User: The target is a family IA HAD hydrolase from Eubacteriales.

Its sequence: MTIKGIIWDADGTLLDSMEIWDHAPDHYLETLGIEPEPNLGEILFEMSLEQGAKYLIDRYHLPVGVADVLEGIHCQIETFYRREVTLKPGAKELLAEFKQKGYPMILATSGDKDCIRQACERLEIRQYFTELLFCSEVGAGKDRPDIYLEAARKMNCRPDEALVVEDALHAIETAKKAGFSTVAVYDKANKEQEKIRETADIYLKSFNEQLAEMITGRM

The starting minibinder: MSEEKKKLLEFLRELVEKYKEILGGVADYLLALIDSGEKITDSQISMAEHIVDYAEFKARRRS

Predicted starting complex, target first:
Amino acid sequence: MTIKGIIWDADGTLLDSMEIWDHAPDHYLETLGIEPEPNLGEILFEMSLEQGAKYLIDRYHLPVGVADVLEGIHCQIETFYRREVTLKPGAKELLAEFKQKGYPMILATSGDKDCIRQACERLEIRQYFTELLFCSEVGAGKDRPDIYLEAARKMNCRPDEALVVEDALHAIETAKKAGFSTVAVYDKANKEQEKIRETADIYLKSFNEQLAEMITGRM
Amino acid sequence: MSEEKKKLLEFLRELVEKYKEILGGVADYLLALIDSGEKITDSQISMAEHIVDYAEFKARRRS
């Protein structure tokens, strides 16, 4: 089996970003000068999004409606990607190594187009990707293979010649079922690590230079 | 409206329906924005994308 191209997920794989979903409400309250109660993310987790927005309004006496809360949280997510999100340790070095070895690489993400572009530019990783592909533009989420197949096509690779690097079980299952070789990357937000490890062809607890050697040896 | 925007709104509609239980009444709000057609702004589209991403995050952690 020969790998000719690499398809990278962003959130939870290259980007240490999954924490934002637990803490965006905290950040929103802090912009209003309000100290959030402990464990707010756990409290809101038990609620629908509507119930959560109403909880914030009632608990903190916010003079706004549900739609205003949603927009405020959305602004915090945008700020996080634009200004704060970091790469997983070792990610940039590995991207540079694969680039140096001549691998075409494409980012394939379910993330917001503008947020991901801004993060990639600020983190100086845009240069490693031939293209950025977005589920929103492809019209299919990662329970379907469409984004991975489009990435492979753009790199002039068959699925069995492309590597998909992902953190989420459903995405790994989709890519594997479509004939791609799969690398799973640990992210603490994913609870089913044993099943992820059993499903992916390669499992990484962290990025290291040995992945590039493993892939080169399979060329 | 461009074919690209139509495709995006159709994709968002599918996701809103998929996560309707987690969204609650927010689903109706998002569908109304999507159904407004050309009146939906780029900022509202980005907000809808983030709301759906948050709903997906919750759905997958609940399992």
């Amino acid at each position: 089996m020969t790998i000719k191209g690499i398809i990278w997920d962003a959130d939870g794989t290259l980007l240490d970003s999954m924490e934002i979903w637990d803490h965006a409400p905290d950040h929103y309250l802090e912009t209003l000068g309000i100290e959030p109660e402990p464990n707010l993310g756990e409290i809101l987790f038990e609620m629908s999004l509507e119930q959560g927005a109403k909880y914030l309004i009632d608990r903190y006496h916010l003079p706004v409606g549900v739609a205003d809360v949603l927009e405020g949280i959305h602004c915090q997510i945008e700020t996080f990607y634009r200004r704060e999100v970091t790469l997983k340790p070792g990610a940039k070095e590995l991207l540079a190594e694969f680039k140096q070895k001549g691998y075409p690489m494409i980012l394939a993400t379910s993330g917001d187009k503008d947020c991901i572009r801004q993060a990639c530019e600020r983190l100086e990783i845009r240069q490693y990707f031939t293209e950025l592909l977005f589920c929103s533009e492809v019209g299919a989420g990662k329970d379907r293979p469409d984004i991975y197949l489009e990435a492979a096509r753009k790199m002039n690779c068959r699925p069995d010649e492309a590597l998909v690097v992902e953190d989420a079980l459903h995405a790994i299952e989709t890519a594997k079922k479509a004939g791609f070789s799969t690398v799973a990357v640990y992210d603490k937000a994913n609870k089913e690590q044993e099943k992820i490890r059993e499903t992916a062809d390669i499992y990484l607890k962290s990025f290291n230079e040995q992945l590039a050697e493993m892939i080169t040896g399979r060329m | 409206m461009s074919e690209e925007k139509k495709k995006l709104l159709e994709f968002l509609r599918e996701l809103v329906e998929k996560y309707k239980e987690i969204l609650g009444g927010v689903a109706d709000y998002l569908l109304a924005l999507i159904d407004s057609g050309e009146k939906i702004t780029d900022s509202q589209i980005s907000m809808a994308e983030h709301i759906v991403d948050y709903a997906e995050f919750k759905a997958r952690r609940r399992s």

What site does the binder occupy?

Advisor: It covers a mixed surface of the target: nonpolar side chains such as Met18, Trp21, Phe45, Leu49 and Leu70, acidic ones such as Asp112, and a stretch of mostly small residues from Cys135 to Gly141. The binder's first helix lies along that stretch, its second sits near Leu70, and its third runs past Asp112, Trp21 and Phe45. All structures and binding effects here are computed, not measured.

User: What's your best estimate for tyrosine in place of the binder's Leu23: does it strengthen, weaken or preserve binding?

Advisor: It weakens binding, by this estimate. This loop residue keeps its backbone hydrogen bond to the target's Glu50, and the new ring reaches Leu49. Elsewhere, the binder's Lys58 switches a hydrogen-bond partner and Arg62 loses its bond to the target's Met47. These changes don't clearly explain the drop. The starting design remains the baseline, the best so far.

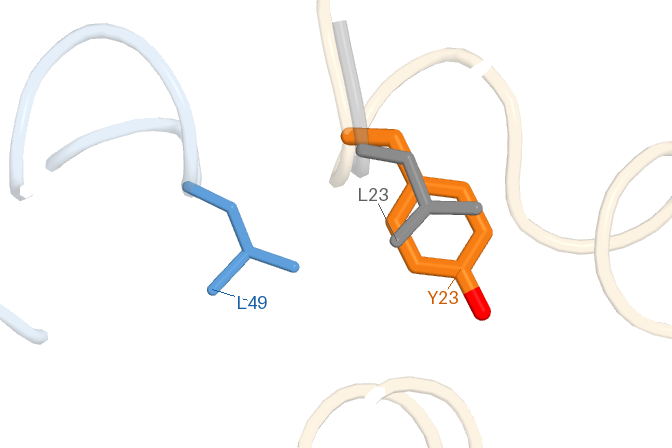
Tyrosine (orange) in place of the binder's Leu23 (gray), with the target's Leu49 in blue. In every panel, a dashed line is a polar contact in that particular model; some don't hold up in repeat predictions, and the text doesn't count them.

User: I'm thinking about isoleucine in place of Glu49. Worth it?

Advisor: Probably, yes. A gain in binding is predicted. Glu49, on the third helix, holds a negative charge near the target's Asp112. Isoleucine rests against that aspartate without a charge, which likely relieves repulsion. The binder's Arg61 also trades its salt bridge with the target's Asp22 for contact with Ala189. Ile49 joins the baseline.

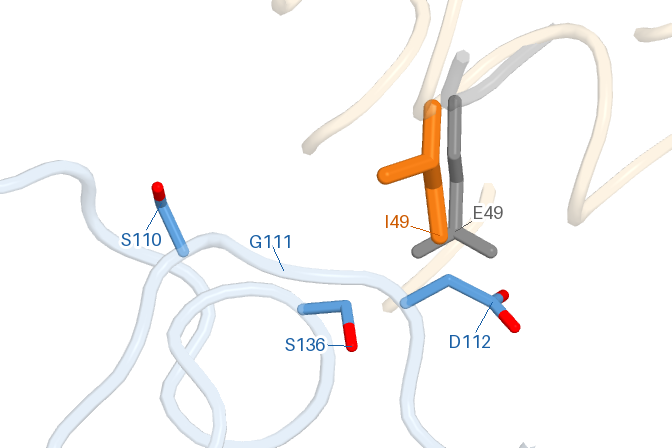
Isoleucine in place of Glu49, with the target's Ser110, Gly111, Asp112 and Ser136.

User: Classify binding with tryptophan in place of Val26 as increased, decreased or unchanged.

Advisor: Decreased, and sharply, in the prediction. Valine on the second helix fits against the target's Leu49, Glu50 and Leu70. Tryptophan also reaches Val66 and Ala67, but the binder's Tyr29 loses its hold on Ala67 and Leu70, and Leu23 loses its backbone bond to Glu50. The bulky ring seems to gain contact at its neighbours' expense.

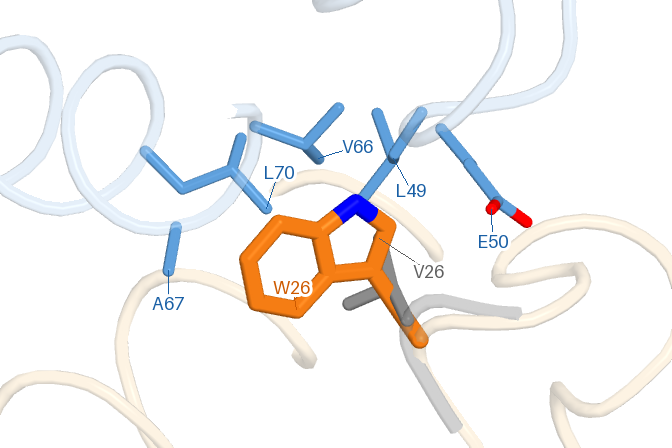
Tryptophan in place of Val26, with the target's Leu49, Glu50, Val66, Ala67 and Leu70.

User: How would binding shift if the binder took on leucine in place of Lys7?

Advisor: It would probably not shift, as modelled. Lys7, on the first helix, hydrogen-bonds to the backbone of the target's Val138. Leucine gives that up and leans on Gly139, suggesting that the bond is dispensable or the new contact compensates. The baseline keeps lysine.

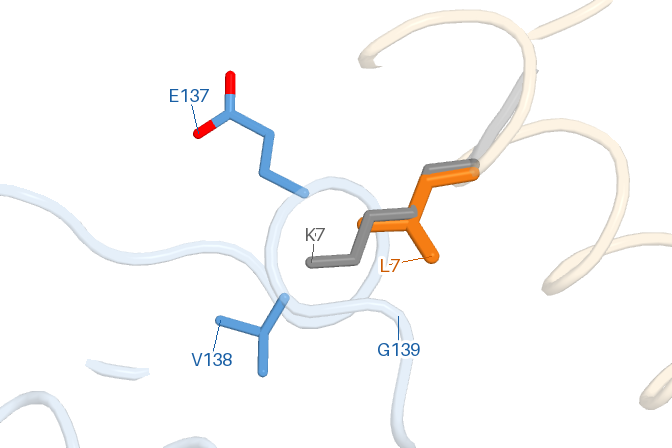
Leucine in place of Lys7, beside the target's Glu137, Val138 and Gly139.

User: Does the variant with aspartate in place of Glu56 bind less well than the baseline?

Advisor: No, it is predicted to bind about as well. Glu56 on the third helix only grazes the target's His170. Aspartate keeps the charge but is shorter and makes no lasting contact, so there is apparently little to lose. Glu56 stays.

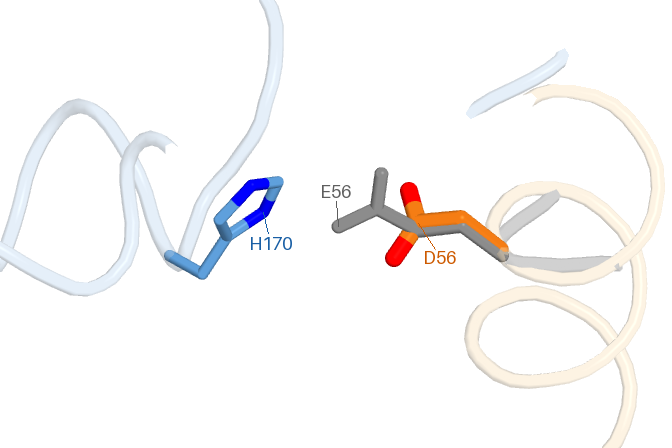
Aspartate in place of Glu56, with the target's His170.

User: Would you estimate that histidine in place of Val26 strengthens, weakens or preserves binding?

Advisor: Weakens, by this estimate. Histidine still meets the target's Leu70 but lacks valine's contacts with Leu49 and Glu50. As with tryptophan, the binder's Leu23 loses its bond to Glu50, and Tyr29 leaves the target's Ala67. Both steps suggest that a compact, nonpolar side chain fits here better than a ring.

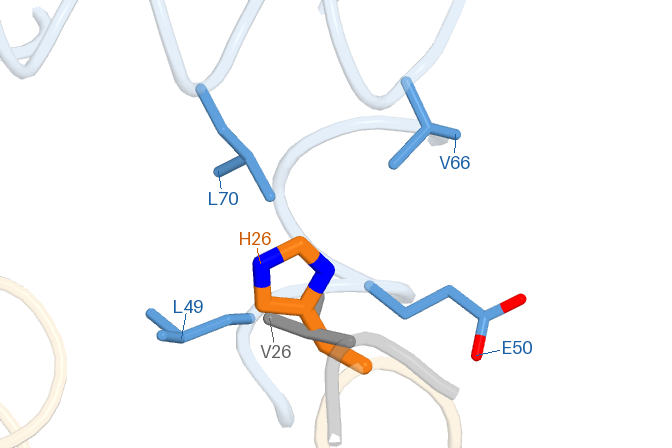
Histidine in place of Val26, with the target's Leu49, Glu50, Val66 and Leu70.

User: Is serine in place of Phe11 worth trying?

Advisor: Probably not; binding is predicted to fall steeply. From the first helix, phenylalanine spreads across the target's Cys135, Ser136, Gly139, Ala140 and Gly141. Such small residues let a flat ring lie close to the backbone. Serine reaches only Gly139, and the loss of that broad coverage is the likely cost.

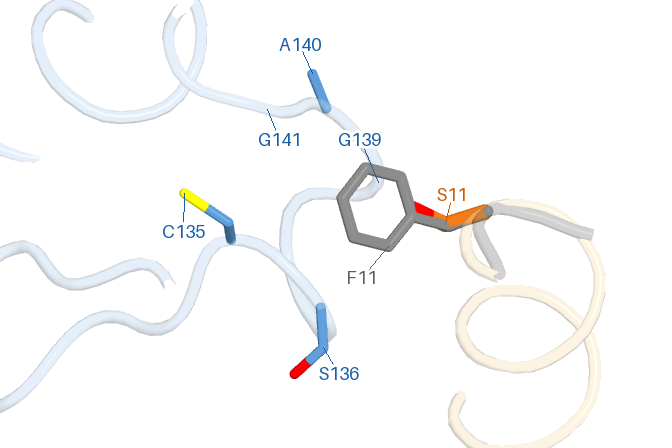
Serine in place of Phe11, with the target's Cys135, Ser136 and Gly139 to Gly141.

User: With isoleucine in place of Arg62, is binding increased, decreased or unchanged?

Advisor: Essentially unchanged, as computed. Arg62, at the end of the third helix, lies against the target's Phe45 and hydrogen-bonds to the backbone of Phe45 and Met47. Isoleucine keeps only the nonpolar contact with Phe45. Those bonds may add little because water competes for them. The substitution isn't carried forward.

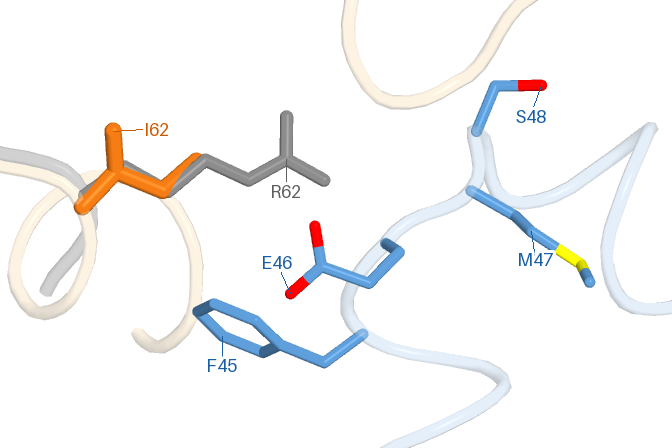
Isoleucine in place of Arg62, with the target's Phe45, Glu46, Met47 and Ser48.

User: How would binding respond to tyrosine in place of Lys7?

Advisor: It is expected to weaken. Lysine's bond to the backbone of the target's Val138 disappears, and tyrosine finds no stable contact of its own. Leucine also loses that bond but settles against Gly139, so the trouble may be that the larger, stiffer ring offers nothing in return.

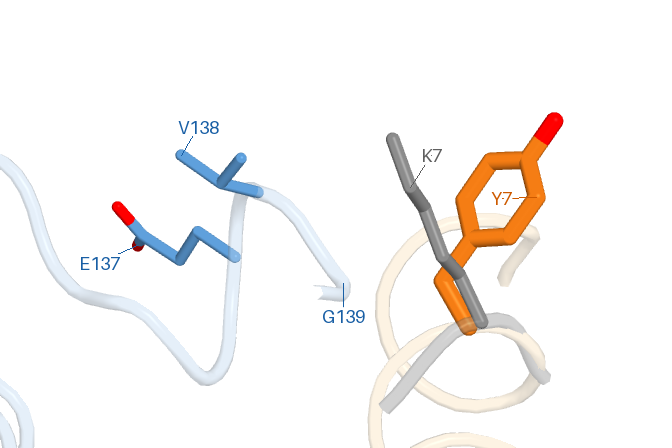
Tyrosine in place of Lys7, with the target's Glu137, Val138 and Gly139.

User: With leucine in place of Phe11, does the design bind less well than the baseline?

Advisor: Yes, less well, according to the prediction. Leucine retains contact with the target's Cys135, Gly139 and Ala140 but misses Ser136 and Gly141. The penalty is milder than with serine, consistent with this position rewarding the amount of surface covered. Being hydrophobic seems to be only part of phenylalanine's value.

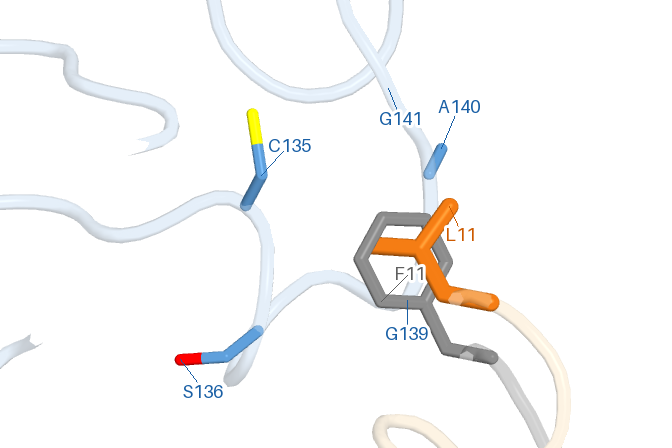
Leucine in place of Phe11, with the target's Cys135, Ser136 and Gly139 to Gly141.

User: Your best estimate for threonine in place of Met47: stronger, weaker or preserved binding?

Advisor: Much weaker, by this estimate. Methionine extends from the third helix along the target's Leu70, Glu71 and His74. The short, branched threonine touches only Glu71, though it adds a hydrogen bond there. The binder's Val26 and Tyr29 also lose contact with the target's Leu49 and Leu70, respectively. A polar bond apparently cannot replace methionine's long nonpolar reach.

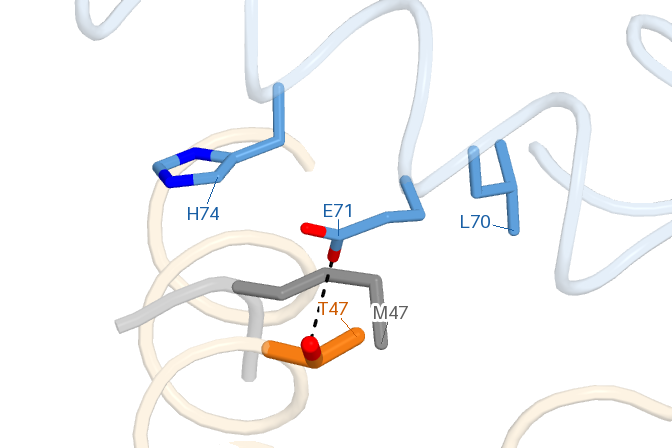
Threonine in place of Met47, with the target's Leu70, Glu71 and His74.

User: What about arginine in place of Leu23? Worth it?

Advisor: Probably, yes. Binding is predicted to improve. The loop loses its backbone bonds to the target's Leu49 and Glu50, and arginine has no consistent partner on the target. On the binder's first helix, Lys7 loses its bond to Val138 but meets Glu137, Leu8 trades packing for a backbone bond with Ser136, and Glu10 reaches Gly139. The benefit may be indirect, since arginine's own contacts don't explain it. The baseline now carries Arg23 and Ile49.

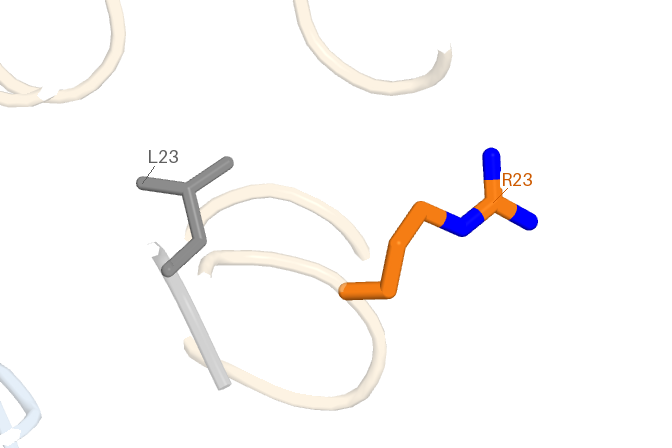
Arginine in place of Leu23, with the previous binder overlaid on the new pose.

User: Classify the effect of methionine in place of Tyr54: increased, decreased or unchanged binding?

Advisor: Greatly decreased, as modelled. Tyrosine on the third helix spans the target's Trp21 and Leu49. Methionine keeps Trp21 but leaves Leu49 for Asp11 and Met18. The binder shifts on the target, and its Lys7 loses contact with Glu137 through Gly139. The aromatic ring may help set the position of the whole binder.

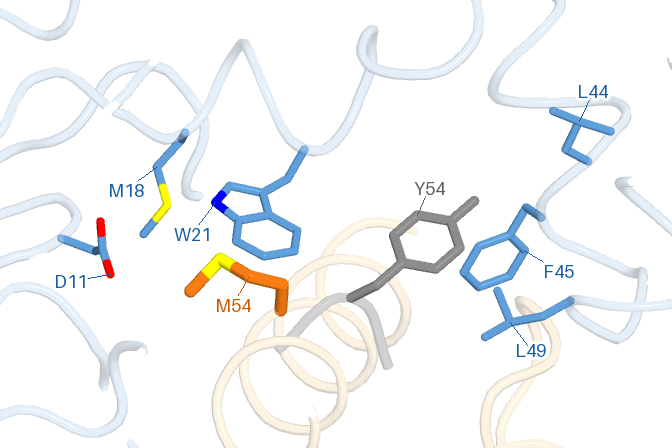
Methionine in place of Tyr54, with target residues including Asp11, Met18, Trp21 and Leu49.

User: How would binding shift with serine in place of Leu8?

Advisor: The prediction is that it weakens. Leu8, on the first helix, makes a backbone-to-backbone hydrogen bond with the target's Ser136, and serine still bonds to that backbone. However, the binder's Glu10 leaves Gly139, its Glu14 loses a bond to Gly141, and its Glu4 approaches the like-charged Glu137. Serine is polar and a poorer helix former, so it may unsettle how this helix sits.

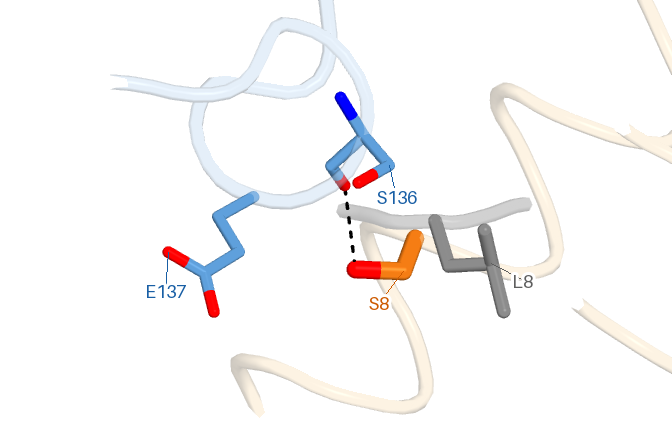
Serine in place of Leu8, with the target's Ser136 and Glu137.

User: Does alanine in place of Leu8 leave the design binding less well than the baseline?

Advisor: No, about as well, in the prediction. Alanine preserves the backbone bond to the target's Ser136 and nestles against that residue. Together with the serine step, this suggests that nonpolar, helix-friendly character matters more here than size. Leu8 stays in the baseline.

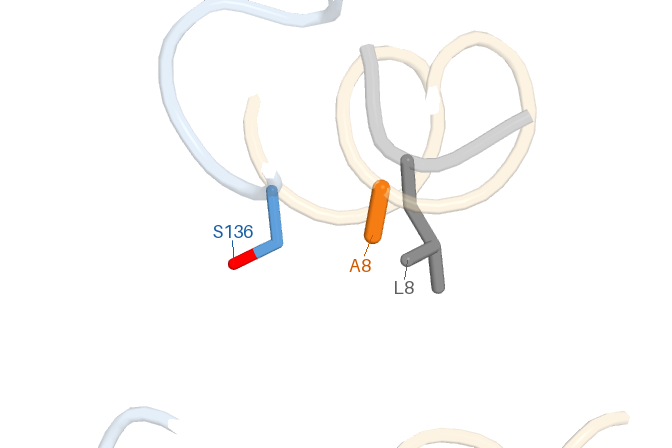
Alanine in place of Leu8, with the target's Ser136.

User: Do you expect lysine in place of Phe57 to strengthen, weaken or preserve binding?

Advisor: It weakens binding greatly, by this estimate. Phe57, on the third helix, sits against the target's Met18, Trp21 and Ala189. Lysine still reaches Met18 and Trp21 but loses Ala189, and the binder's Met47 and His50 part from the target's Leu70 and Asp112, respectively. A flexible, charged chain is probably a poor substitute for a ring on this hydrophobic patch.

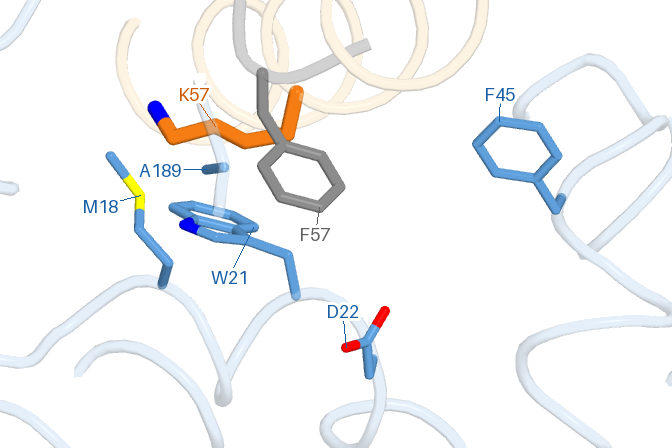
Lysine in place of Phe57, with the target's Met18, Trp21, Asp22, Phe45 and Ala189.

User: Would phenylalanine in place of Lys7 be worthwhile?

Advisor: Probably not; a large fall in binding is predicted. In this baseline, lysine lies along the target's Glu137, Val138 and Gly139. Phenylalanine instead meets Cys135, Ser136, Gly139 and Ala140, the surface the binder's Phe11 uses. The binder's Leu8 and Glu14 lose their hydrogen bonds to the target's backbone, and Glu10 leaves Gly139. The new ring may compete with Phe11 and displace the helix.

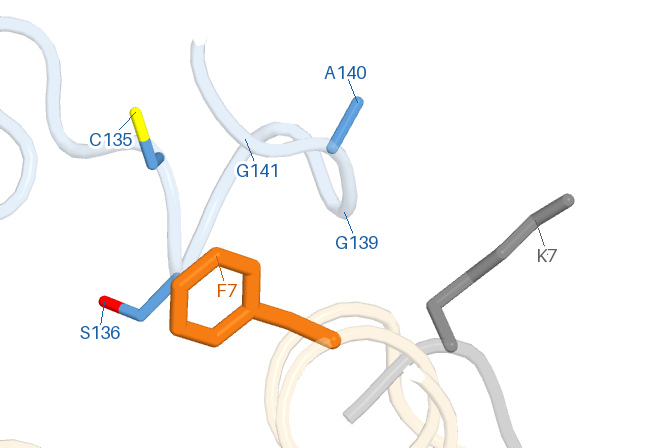
Phenylalanine in place of Lys7, with the previous binder overlaid on the new pose beside the target's Cys135, Ser136 and Gly139 to Gly141.

User: Which design comes out best overall?

Advisor: The one with isoleucine in place of Glu49 and arginine in place of Leu23. It is predicted to bind far better than the starting design, and its interface is modelled with confidence.

Its sequence: MSEEKKKLLEFLRELVEKYKEIRGGVADYLLALIDSGEKITDSQISMAIHIVDYAEFKARRRS

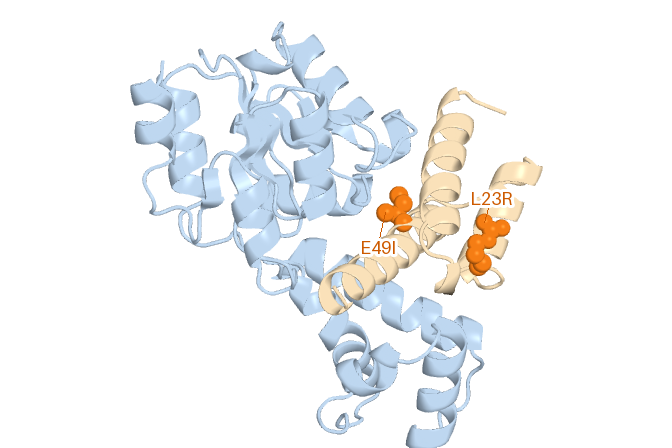
The final complex, with the target in pale blue, the binder in pale orange, and Arg23 and Ile49 as orange spheres.

User: What does this target want from a binder?

Advisor: The predictions favor an interface carried by the binder's large, mostly hydrophobic side chains: Phe11 across the target's Cys135 to Gly141 stretch, Met47 along Leu70 and His74, and the rings of Tyr54 and Phe57 around Trp21. They also favor compact valine at binder position 26, uncharged isoleucine at 49 facing the target's Asp112, and arginine at 23, although its role is unclear.

There is room for leucine or alanine at position 8 and, at least before Arg23 is added, for leucine at 7, aspartate at 56 or isoleucine at 62. The predictions argue against a negative charge at 49, rings at 7, 23 or 26, serine at 8, and replacing the main hydrophobic residues with smaller or more polar ones. An added contact is best judged alongside what its neighbours lose.